# Substitutions in an antibody Fv against ribonuclease VapC

VapC is a bacterial ribonuclease, the toxin of a toxin–antitoxin pair. The site this Fv faces is mostly helical, with a hydrophobic patch flanked by acidic residues on one stretch and arginines on another.

Target sequence: MTFLLDTNVISEGFRRFPDHNVIDWLDEVPEESTFISAVTVGEVRKGIEKLPLGRRRRNLEVWLVESLVPRFEGRILAVDAAVADLWGRTLAACQANGRPVDPIDTQIGATALCYELTLATRNLADFAPMGVELFNPWGVEA

Starting Fv: VH: QVQLVQSGAEVKKPGASVKVSCKAFGYWFAYYDVHWVRQAPGQGLEWVGWILPLDGDTNYAQKFQGRVTMTRDTSISTAYMELSRLRSDDTAVYYCARARVKDKSLDIWGQGTMVTVSS VL: DIQMTQSPSSVSASVGDRVTIACRASESIGKDLNWYQQRPGKAPQLLIYAASSLESGVPSRFSGSGSGTDFTLTINSLQPEDFATYYCQQNYTTRYTFGGGTKLEIK

Computed backbone of the complex, before any changes:
Amino acid sequence: MTFLLDTNVISEGFRRFPDHNVIDWLDEVPEESTFISAVTVGEVRKGIEKLPLGRRRRNLEVWLVESLVPRFEGRILAVDAAVADLWGRTLAACQANGRPVDPIDTQIGATALCYELTLATRNLADFAPMGVELFNPWGVEA
Amino acid sequence: QVQLVQSGAEVKKPGASVKVSCKAFGYWFAYYDVHWVRQAPGQGLEWVGWILPLDGDTNYAQKFQGRVTMTRDTSISTAYMELSRLRSDDTAVYYCARARVKDKSLDIWGQGTMVTVSS
Amino acid sequence: DIQMTQSPSSVSASVGDRVTIACRASESIGKDLNWYQQRPGKAPQLLIYAASSLESGVPSRFSGSGSGTDFTLTINSLQPEDFATYYCQQNYTTRYTFGGGTKLEIK
Repeated sequence: MTFLLDTNVISEGFRRFPDHNVIDWLDEVPEESTFISAVTVGEVRKGIEKLPLGRRRRNLEVWLVESLVPRFEGRILAVDAAVADLWGRTLAACQANGRPVDPIDTQIGATALCYELTLATRNLADFAPMGVELFNPWGVEA
Repeated sequence: QVQLVQSGAEVKKPGASVKVSCKAFGYWFAYYDVHWVRQAPGQGLEWVGWILPLDGDTNYAQKFQGRVTMTRDTSISTAYMELSRLRSDDTAVYYCARARVKDKSLDIWGQGTMVTVSS
Repeated sequence: DIQMTQSPSSVSASVGDRVTIACRASESIGKDLNWYQQRPGKAPQLLIYAASSLESGVPSRFSGSGSGTDFTLTINSLQPEDFATYYCQQNYTTRYTFGGGTKLEIK
């Protein structure tokens, strides 16, 4: 089984009290079976930029550039023409069914649909209208 | 395999510094506190401090404040402990250990690094 | 910082005996107490976490109990491989502290 990791899965390690089910799952899933969207890199950078200047912010920036991005080399999926086409179809279909979705979330959902990946996320409800296969590592027993 | 592998034994003179490394394998290094615990010959375990590799946050035992510095390099999954102004009673085996997220127990330990301080 | 007092400092016992080791915290730590075994020349190993939870792969003859300030480690039917030093350790606070250790000697 192959996964696209939503930003909230990656960001769980940033939390004051991270959920151990998520961290344990990240260690158990084969690394080569995990992907992230280029959008997730942007969202992680945005979160770092919002932090006050100081040691934590500087160290998280180094971690992003020197650890996270290299870890996913070859497994960071761009929003290319194929993904963008599916994004537009997905957004329109959800709107037509009276279930509007966030355009940024839809780019992530469309990436998972395009590459036939299961989307790992906390936000099942936000993605449910898109017809993507979902997995929630929060509350999943070891 | 989840494991911690430490650098080799060191012999130092009083007043010098030592830097011990601890390389992690098989888990998301950045997300787990790395603790350092030492043991003088024939003595018990003494907690030195911890570092969170993700953001570099540290917490040191009061005894070591001002003499210990914990760092890491997340790109190579390696934690470091540097102890300065060494004295003979710093002679000990220095262990690194990770704290499991679930309960913060020290579930994986390195093999230990002997540091000998002799005049 | 929370002081951890272990007793006894050493114990001699025979194979098959039941051994109990005590650990007392200077203030309430709930169930945030762990037990480690250290065999001679080896790194410590986690035996029990959260006062009473047995770590995977640890024989069922080991058990832990207690909460608040008073904790015990019990070894039922002592085996020759149980010759080791045992440490309690609190992780209620972010500054961990260890007990002084209990050396178990097999007669």

All structures here are computed, so read every effect on binding as a prediction rather than a measurement. Numbering is sequential along each chain.

Initially, heavy-chain Trp28, Tyr31 and Leu54 cover hydrophobic target residues including Ile10, Phe14, Leu26 and Trp63. Each mutant is compared with the baseline, the best design up to that point.

## Heavy-chain Leu52Gln

Leu52Gln, in CDR-H2, is predicted to impair binding severely. Neither side chain touches the target consistently. Elsewhere, heavy-chain Gly56 loses its backbone hydrogen bond to target Arg55, while heavy-chain Arg98 gains a salt bridge to target Asp27. Leucine may support the loop's shape, and it stays.

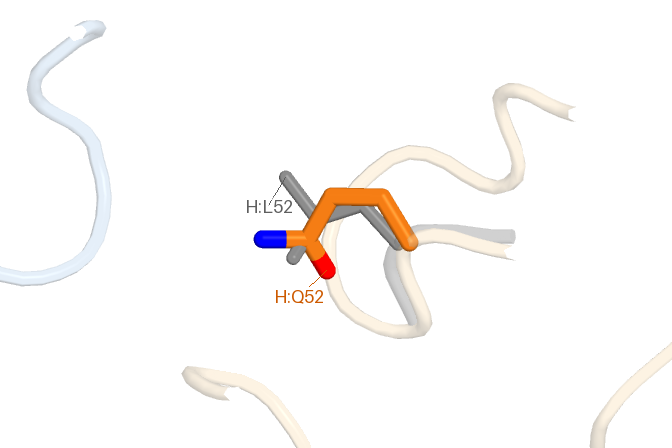
Heavy-chain Leu52Gln, with the old side chain gray and the new one orange; target residues, blue in close-ups, are too distant to appear. These views use one predicted model apiece and draw its polar contacts as dashes; only those that persist from model to model count as bonds in the text.

## Heavy-chain Leu54Ile

Computed binding goes up with Leu54Ile, in CDR-H2. Both isomers rest against target Phe14, Leu60 and Trp63, while heavy-chain Trp28 and Tyr31 lose contact with target Leu68 and Trp63, respectively. These contacts do not explain the gain, though isoleucine's branching may fit the patch better. Ile54 joins the baseline.

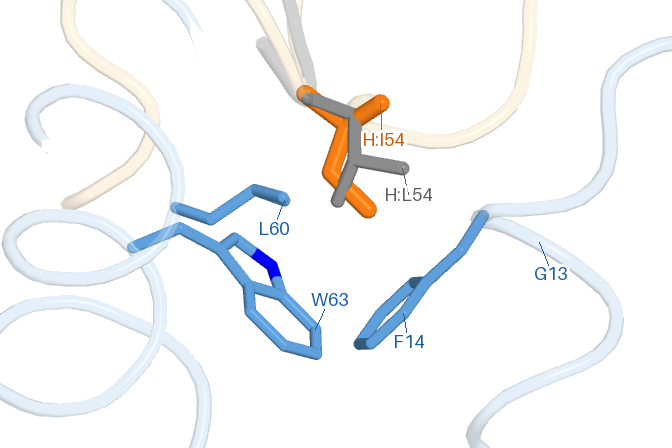
Heavy-chain Leu54Ile with target Gly13, Phe14, Leu60 and Trp63.

## Heavy-chain Tyr27Asp

Tyr27Asp, in CDR-H1, is predicted to be strongly deleterious. The tyrosine only grazes target Asp27, and the mutant cannot be placed reliably. Repulsion between the two carboxylates is a plausible cause. The baseline keeps tyrosine.

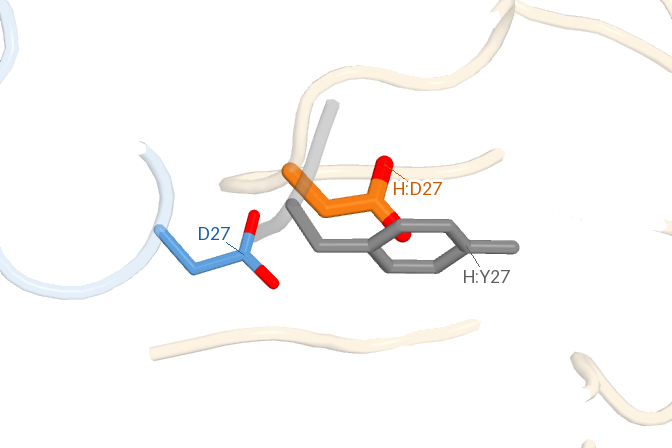
Heavy-chain Tyr27Asp with target Asp27.

## Heavy-chain Gly56Arg

With Gly56Arg, in CDR-H2, computed binding goes down sharply. The glycine backbone hydrogen-bonds to target Arg55, whereas the mutant's pose is uncertain. Arginine may be repelled by this basic stretch, or the loop may need glycine's conformational freedom. Glycine remains.

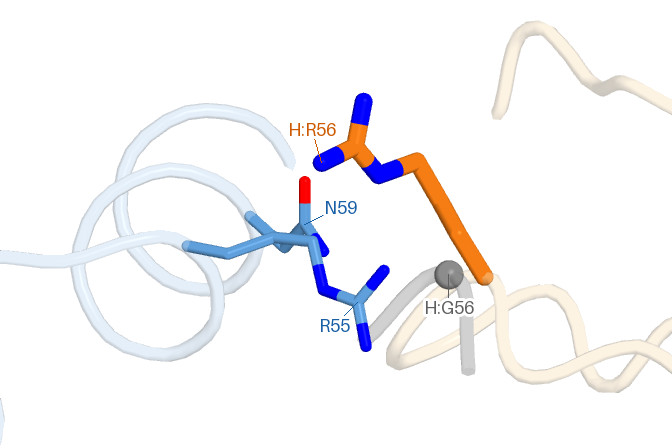
Heavy-chain Gly56Arg with target Arg55 and Asn59.

## Heavy-chain Val101Thr

Val101Thr, in CDR-H3, is predicted to be neutral. Valine lies against target Pro18, His20 and Ile23, and the similarly shaped but more polar threonine keeps the first two contacts. Touching Ile23 from here thus seems dispensable. The baseline retains valine.

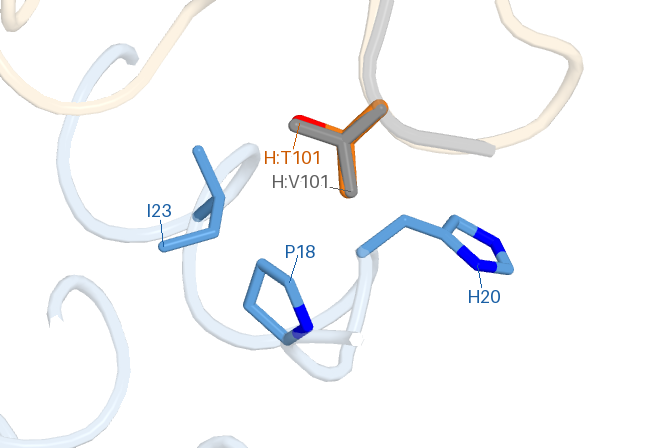
Heavy-chain Val101Thr with target Pro18, His20 and Ile23.

## Heavy-chain Ile54Ala

Ile54Ala is predicted to impair binding greatly. Isoleucine reaches target Phe14, Leu60 and Trp63, while the mutant yields no dependable model of the complex. A methyl group is probably too small to cover a surface that both leucine and isoleucine span. Ile54 stays.

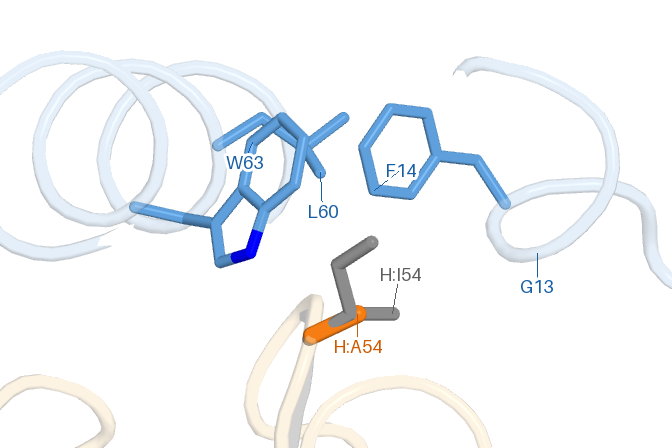
Heavy-chain Ile54Ala with target Gly13, Phe14, Leu60 and Trp63.

## Heavy-chain Asp57Arg

Computed binding goes down steeply with Asp57Arg, in CDR-H2. Aspartate forms a salt bridge with target Arg55. The mutant's contacts cannot be assigned with confidence, but reversing the charge likely turns attraction into repulsion. The substitution is dropped.

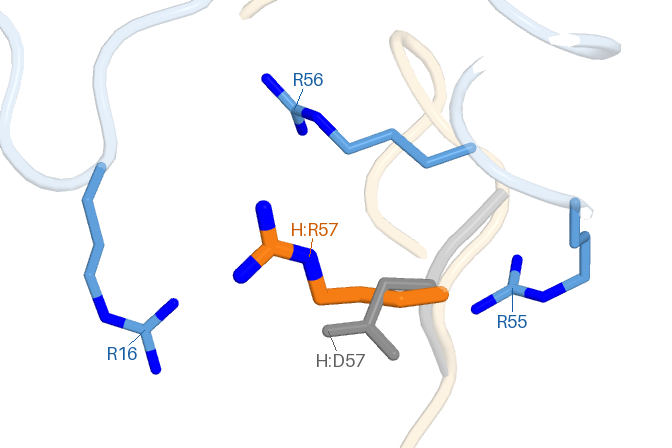
Heavy-chain Asp57Arg, laid onto the earlier design's pose, with target Arg16, Arg55 and Arg56.

## Heavy-chain Tyr32Arg

Tyr32Arg, in CDR-H1, is predicted to improve binding. Tyrosine touches target Ile23 and Asp27, hydrogen-bonding to the latter. Arginine instead forms salt bridges with both target Asp24 and Asp27, suggesting that a long cationic side chain better complements two acids about a helical turn apart.

Nearby, heavy-chain Tyr27 settles against target Asp27, and heavy-chain Trp28 and Tyr31 regain their contacts with target Leu68 and Trp63. Arg32 is carried forward alongside Ile54.

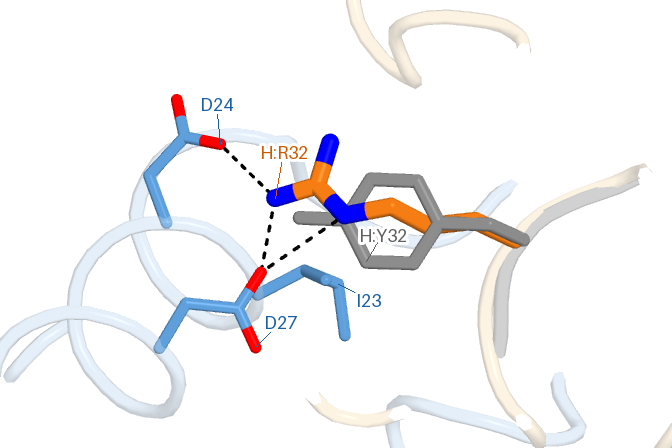
Heavy-chain Tyr32Arg with target Ile23, Asp24 and Asp27.

## Heavy-chain Ala30Met

Ala30Met, in CDR-H1, is predicted to be highly deleterious. Alanine just brushes target Trp63, and no trustworthy pose emerges for methionine. A light contact need not mean spare room, and the longer side chain may crowd the interface. Alanine is kept.

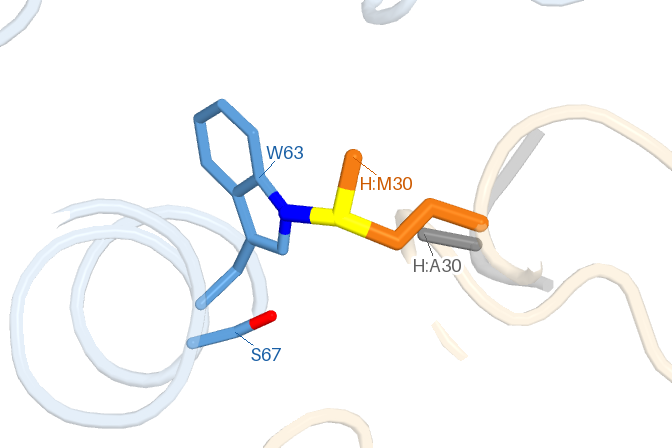
Heavy-chain Ala30Met with target Trp63 and Ser67.

## Light-chain Asn91Ser

Asn91Ser, in CDR-L3, leaves computed binding essentially unchanged. Neither residue makes a lasting contact with the target. Heavy-chain Arg32 picks up a contact with target Ile23, without evident benefit, and the baseline stands.

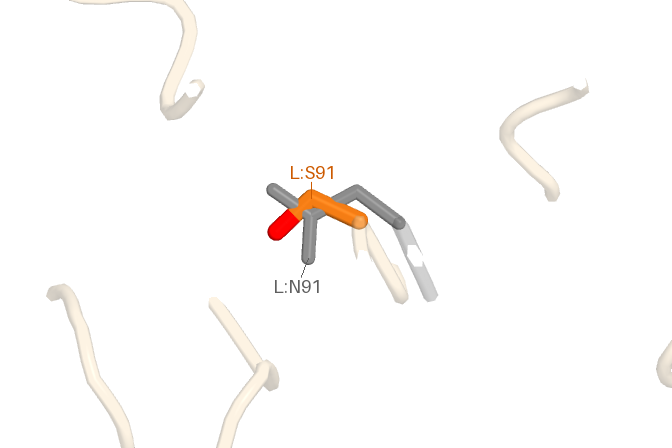
Light-chain Asn91Ser, with no target residue near enough to draw.

## Heavy-chain Asp55Tyr

Asp55Tyr, in CDR-H2, is predicted to be beneficial. Aspartate makes a salt bridge with target Arg56 and a backbone hydrogen bond to target Asn59. Tyrosine gives up the bridge but lies against target Phe14, Arg56 and Leu60 and hydrogen-bonds to the Phe14 backbone. Its own backbone bonds to target Arg55 and Asn59.

Meanwhile, heavy-chain Asp57 adds a salt bridge to target Arg56, and heavy-chain Arg32 touches target Ile23. The ring apparently extends hydrophobic coverage while a neighbor takes over the charge pairing. Tyr55 enters the baseline.

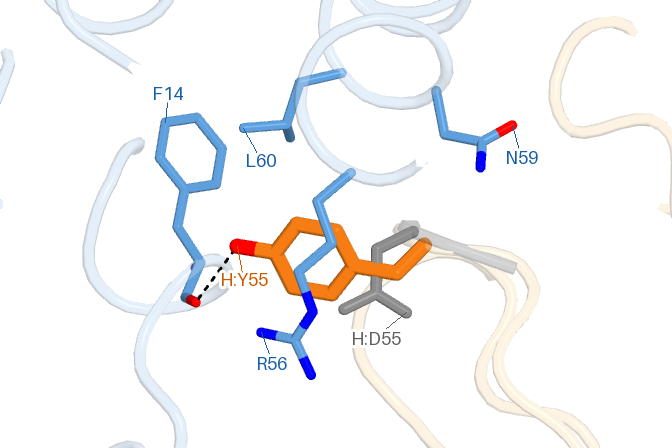
Heavy-chain Asp55Tyr with target Phe14, Arg56, Asn59 and Leu60.

## Heavy-chain Asp57Trp

Computed binding goes down with Asp57Trp. Aspartate now bridges target Arg55 and Arg56, whereas tryptophan finds no stable partner. Heavy-chain Tyr55 gains a hydrogen bond to target Arg56 but loses its backbone bond to target Arg55. Aromatic bulk seems a poor replacement for charge here, and Asp57 stays.

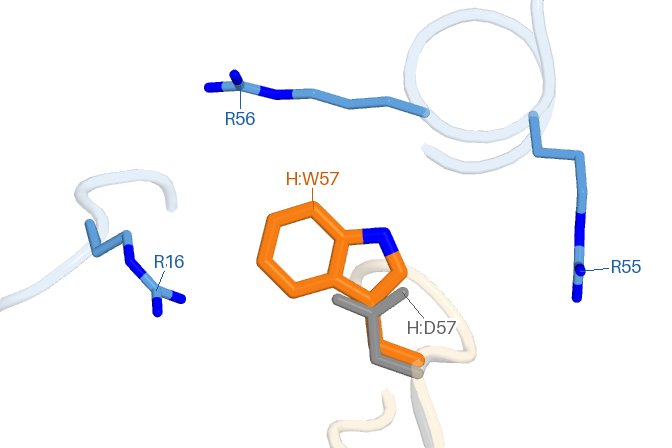
Heavy-chain Asp57Trp with target Arg16, Arg55 and Arg56.

## Heavy-chain Asp57Ile

Asp57Ile is predicted to impair binding. Both salt bridges disappear, isoleucine makes no persistent contact, and heavy-chain Tyr55 again loses its backbone bond to target Arg55. Losses with three different replacements point to the negative charge as the useful feature. Aspartate is retained.

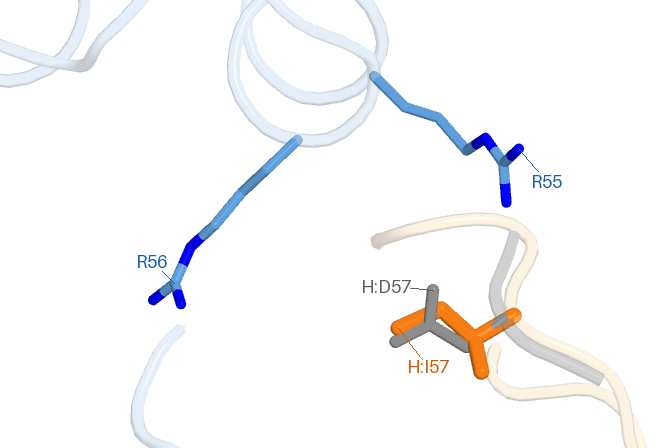
Heavy-chain Asp57Ile with target Arg55 and Arg56.

## Heavy-chain Arg32Gln

Arg32Gln is predicted to be deleterious. Glutamine still touches target Ile23, but a hydrogen bond to target Asp27 replaces the salt bridges to Asp24 and Asp27. Heavy-chain Arg98 pairs with target Asp27, and heavy-chain Tyr55 loses its backbone bond to target Arg55. Since uncharged tyrosine and glutamine both trail arginine, bridging the two acids probably matters. Arg32 remains.

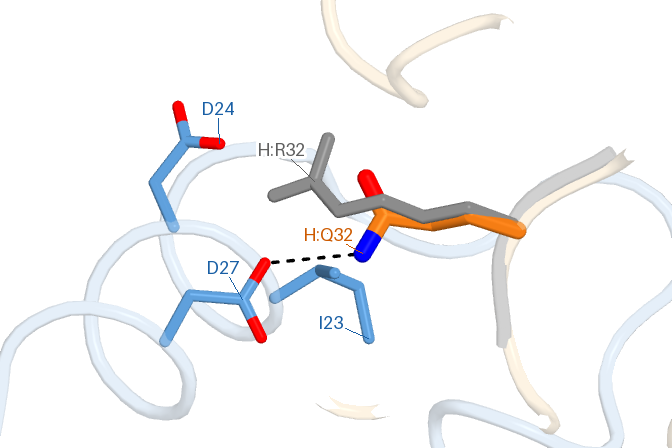
Heavy-chain Arg32Gln with target Ile23, Asp24 and Asp27.

## Light-chain Asn91Ser with heavy-chain Tyr55 present

On the current baseline, Asn91Ser is predicted to be neutral. As before, neither asparagine nor serine engages the target steadily, and the substitution is not adopted.

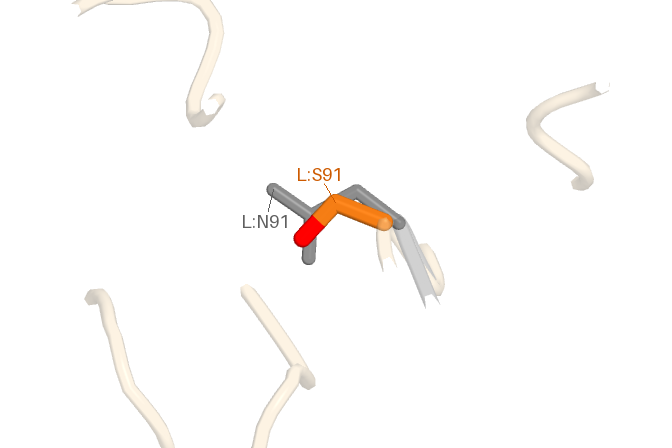
Light-chain Asn91Ser, with no target residue within drawing range.

## Heavy-chain Val101Lys

With Val101Lys, computed binding goes down. Lysine touches target Pro18, His20 and Ile23 just as valine does, so the contacts offer no explanation. Given that threonine is tolerated, lysine's length or charge may be the burden. Valine stays.

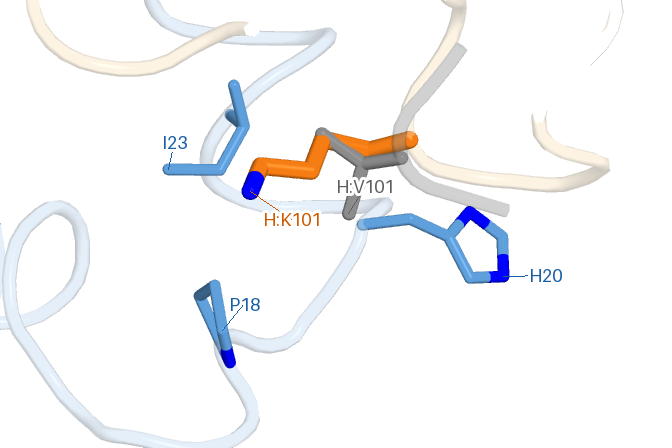
Heavy-chain Val101Lys with target Pro18, His20 and Ile23.

## Heavy-chain Tyr32Arg + Leu54Ile + Asp55Tyr

The best design overall carries Tyr32Arg + Leu54Ile + Asp55Tyr with an unchanged light chain. Together, these substitutions are predicted to improve binding greatly over the starting Fv, and the interface is modeled with confidence.

Final Fv: VH: QVQLVQSGAEVKKPGASVKVSCKAFGYWFAYRDVHWVRQAPGQGLEWVGWILPIYGDTNYAQKFQGRVTMTRDTSISTAYMELSRLRSDDTAVYYCARARVKDKSLDIWGQGTMVTVSS VL: DIQMTQSPSSVSASVGDRVTIACRASESIGKDLNWYQQRPGKAPQLLIYAASSLESGVPSRFSGSGSGTDFTLTINSLQPEDFATYYCQQNYTTRYTFGGGTKLEIK

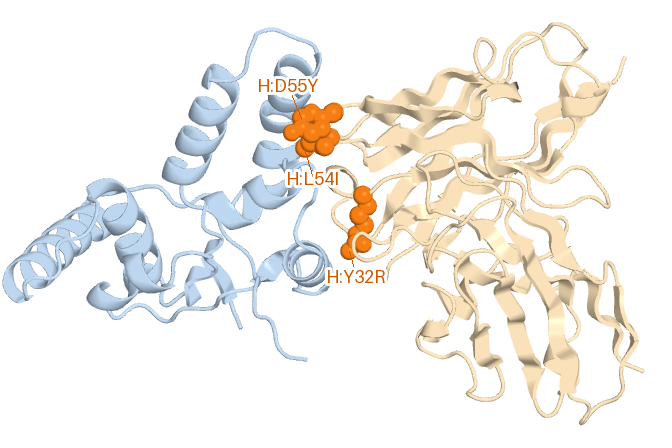
The final complex, with VapC pale blue, the Fv pale orange and the side chains that differ from the start as orange spheres.

## What VapC wants from a binder

The predictions favor an interface carried by the heavy chain. Heavy-chain Trp28 and Tyr31 combine aromatic packing with hydrogen bonds to the target backbone, although no mutant tests them. Heavy-chain position 54 does best with isoleucine against target Phe14, Leu60 and Trp63, and position 55 with a tyrosine that extends this coverage.

Around that patch, the models favor complementary charges: heavy-chain Arg32 opposite target Asp24 and Asp27, and heavy-chain Asp57 opposite target Arg55 and Arg56. A compact valine or threonine suits heavy-chain position 101, while light-chain position 91 accepts asparagine or serine equally.

In the heavy chain, the predictions argue against aspartate at 27, methionine at 30, glutamine at 32, alanine at 54, arginine at 56, loss of the acid at 57 and lysine at 101. They also favor keeping heavy-chain Leu52, which shows that a residue can matter to computed binding without a steady contact of its own.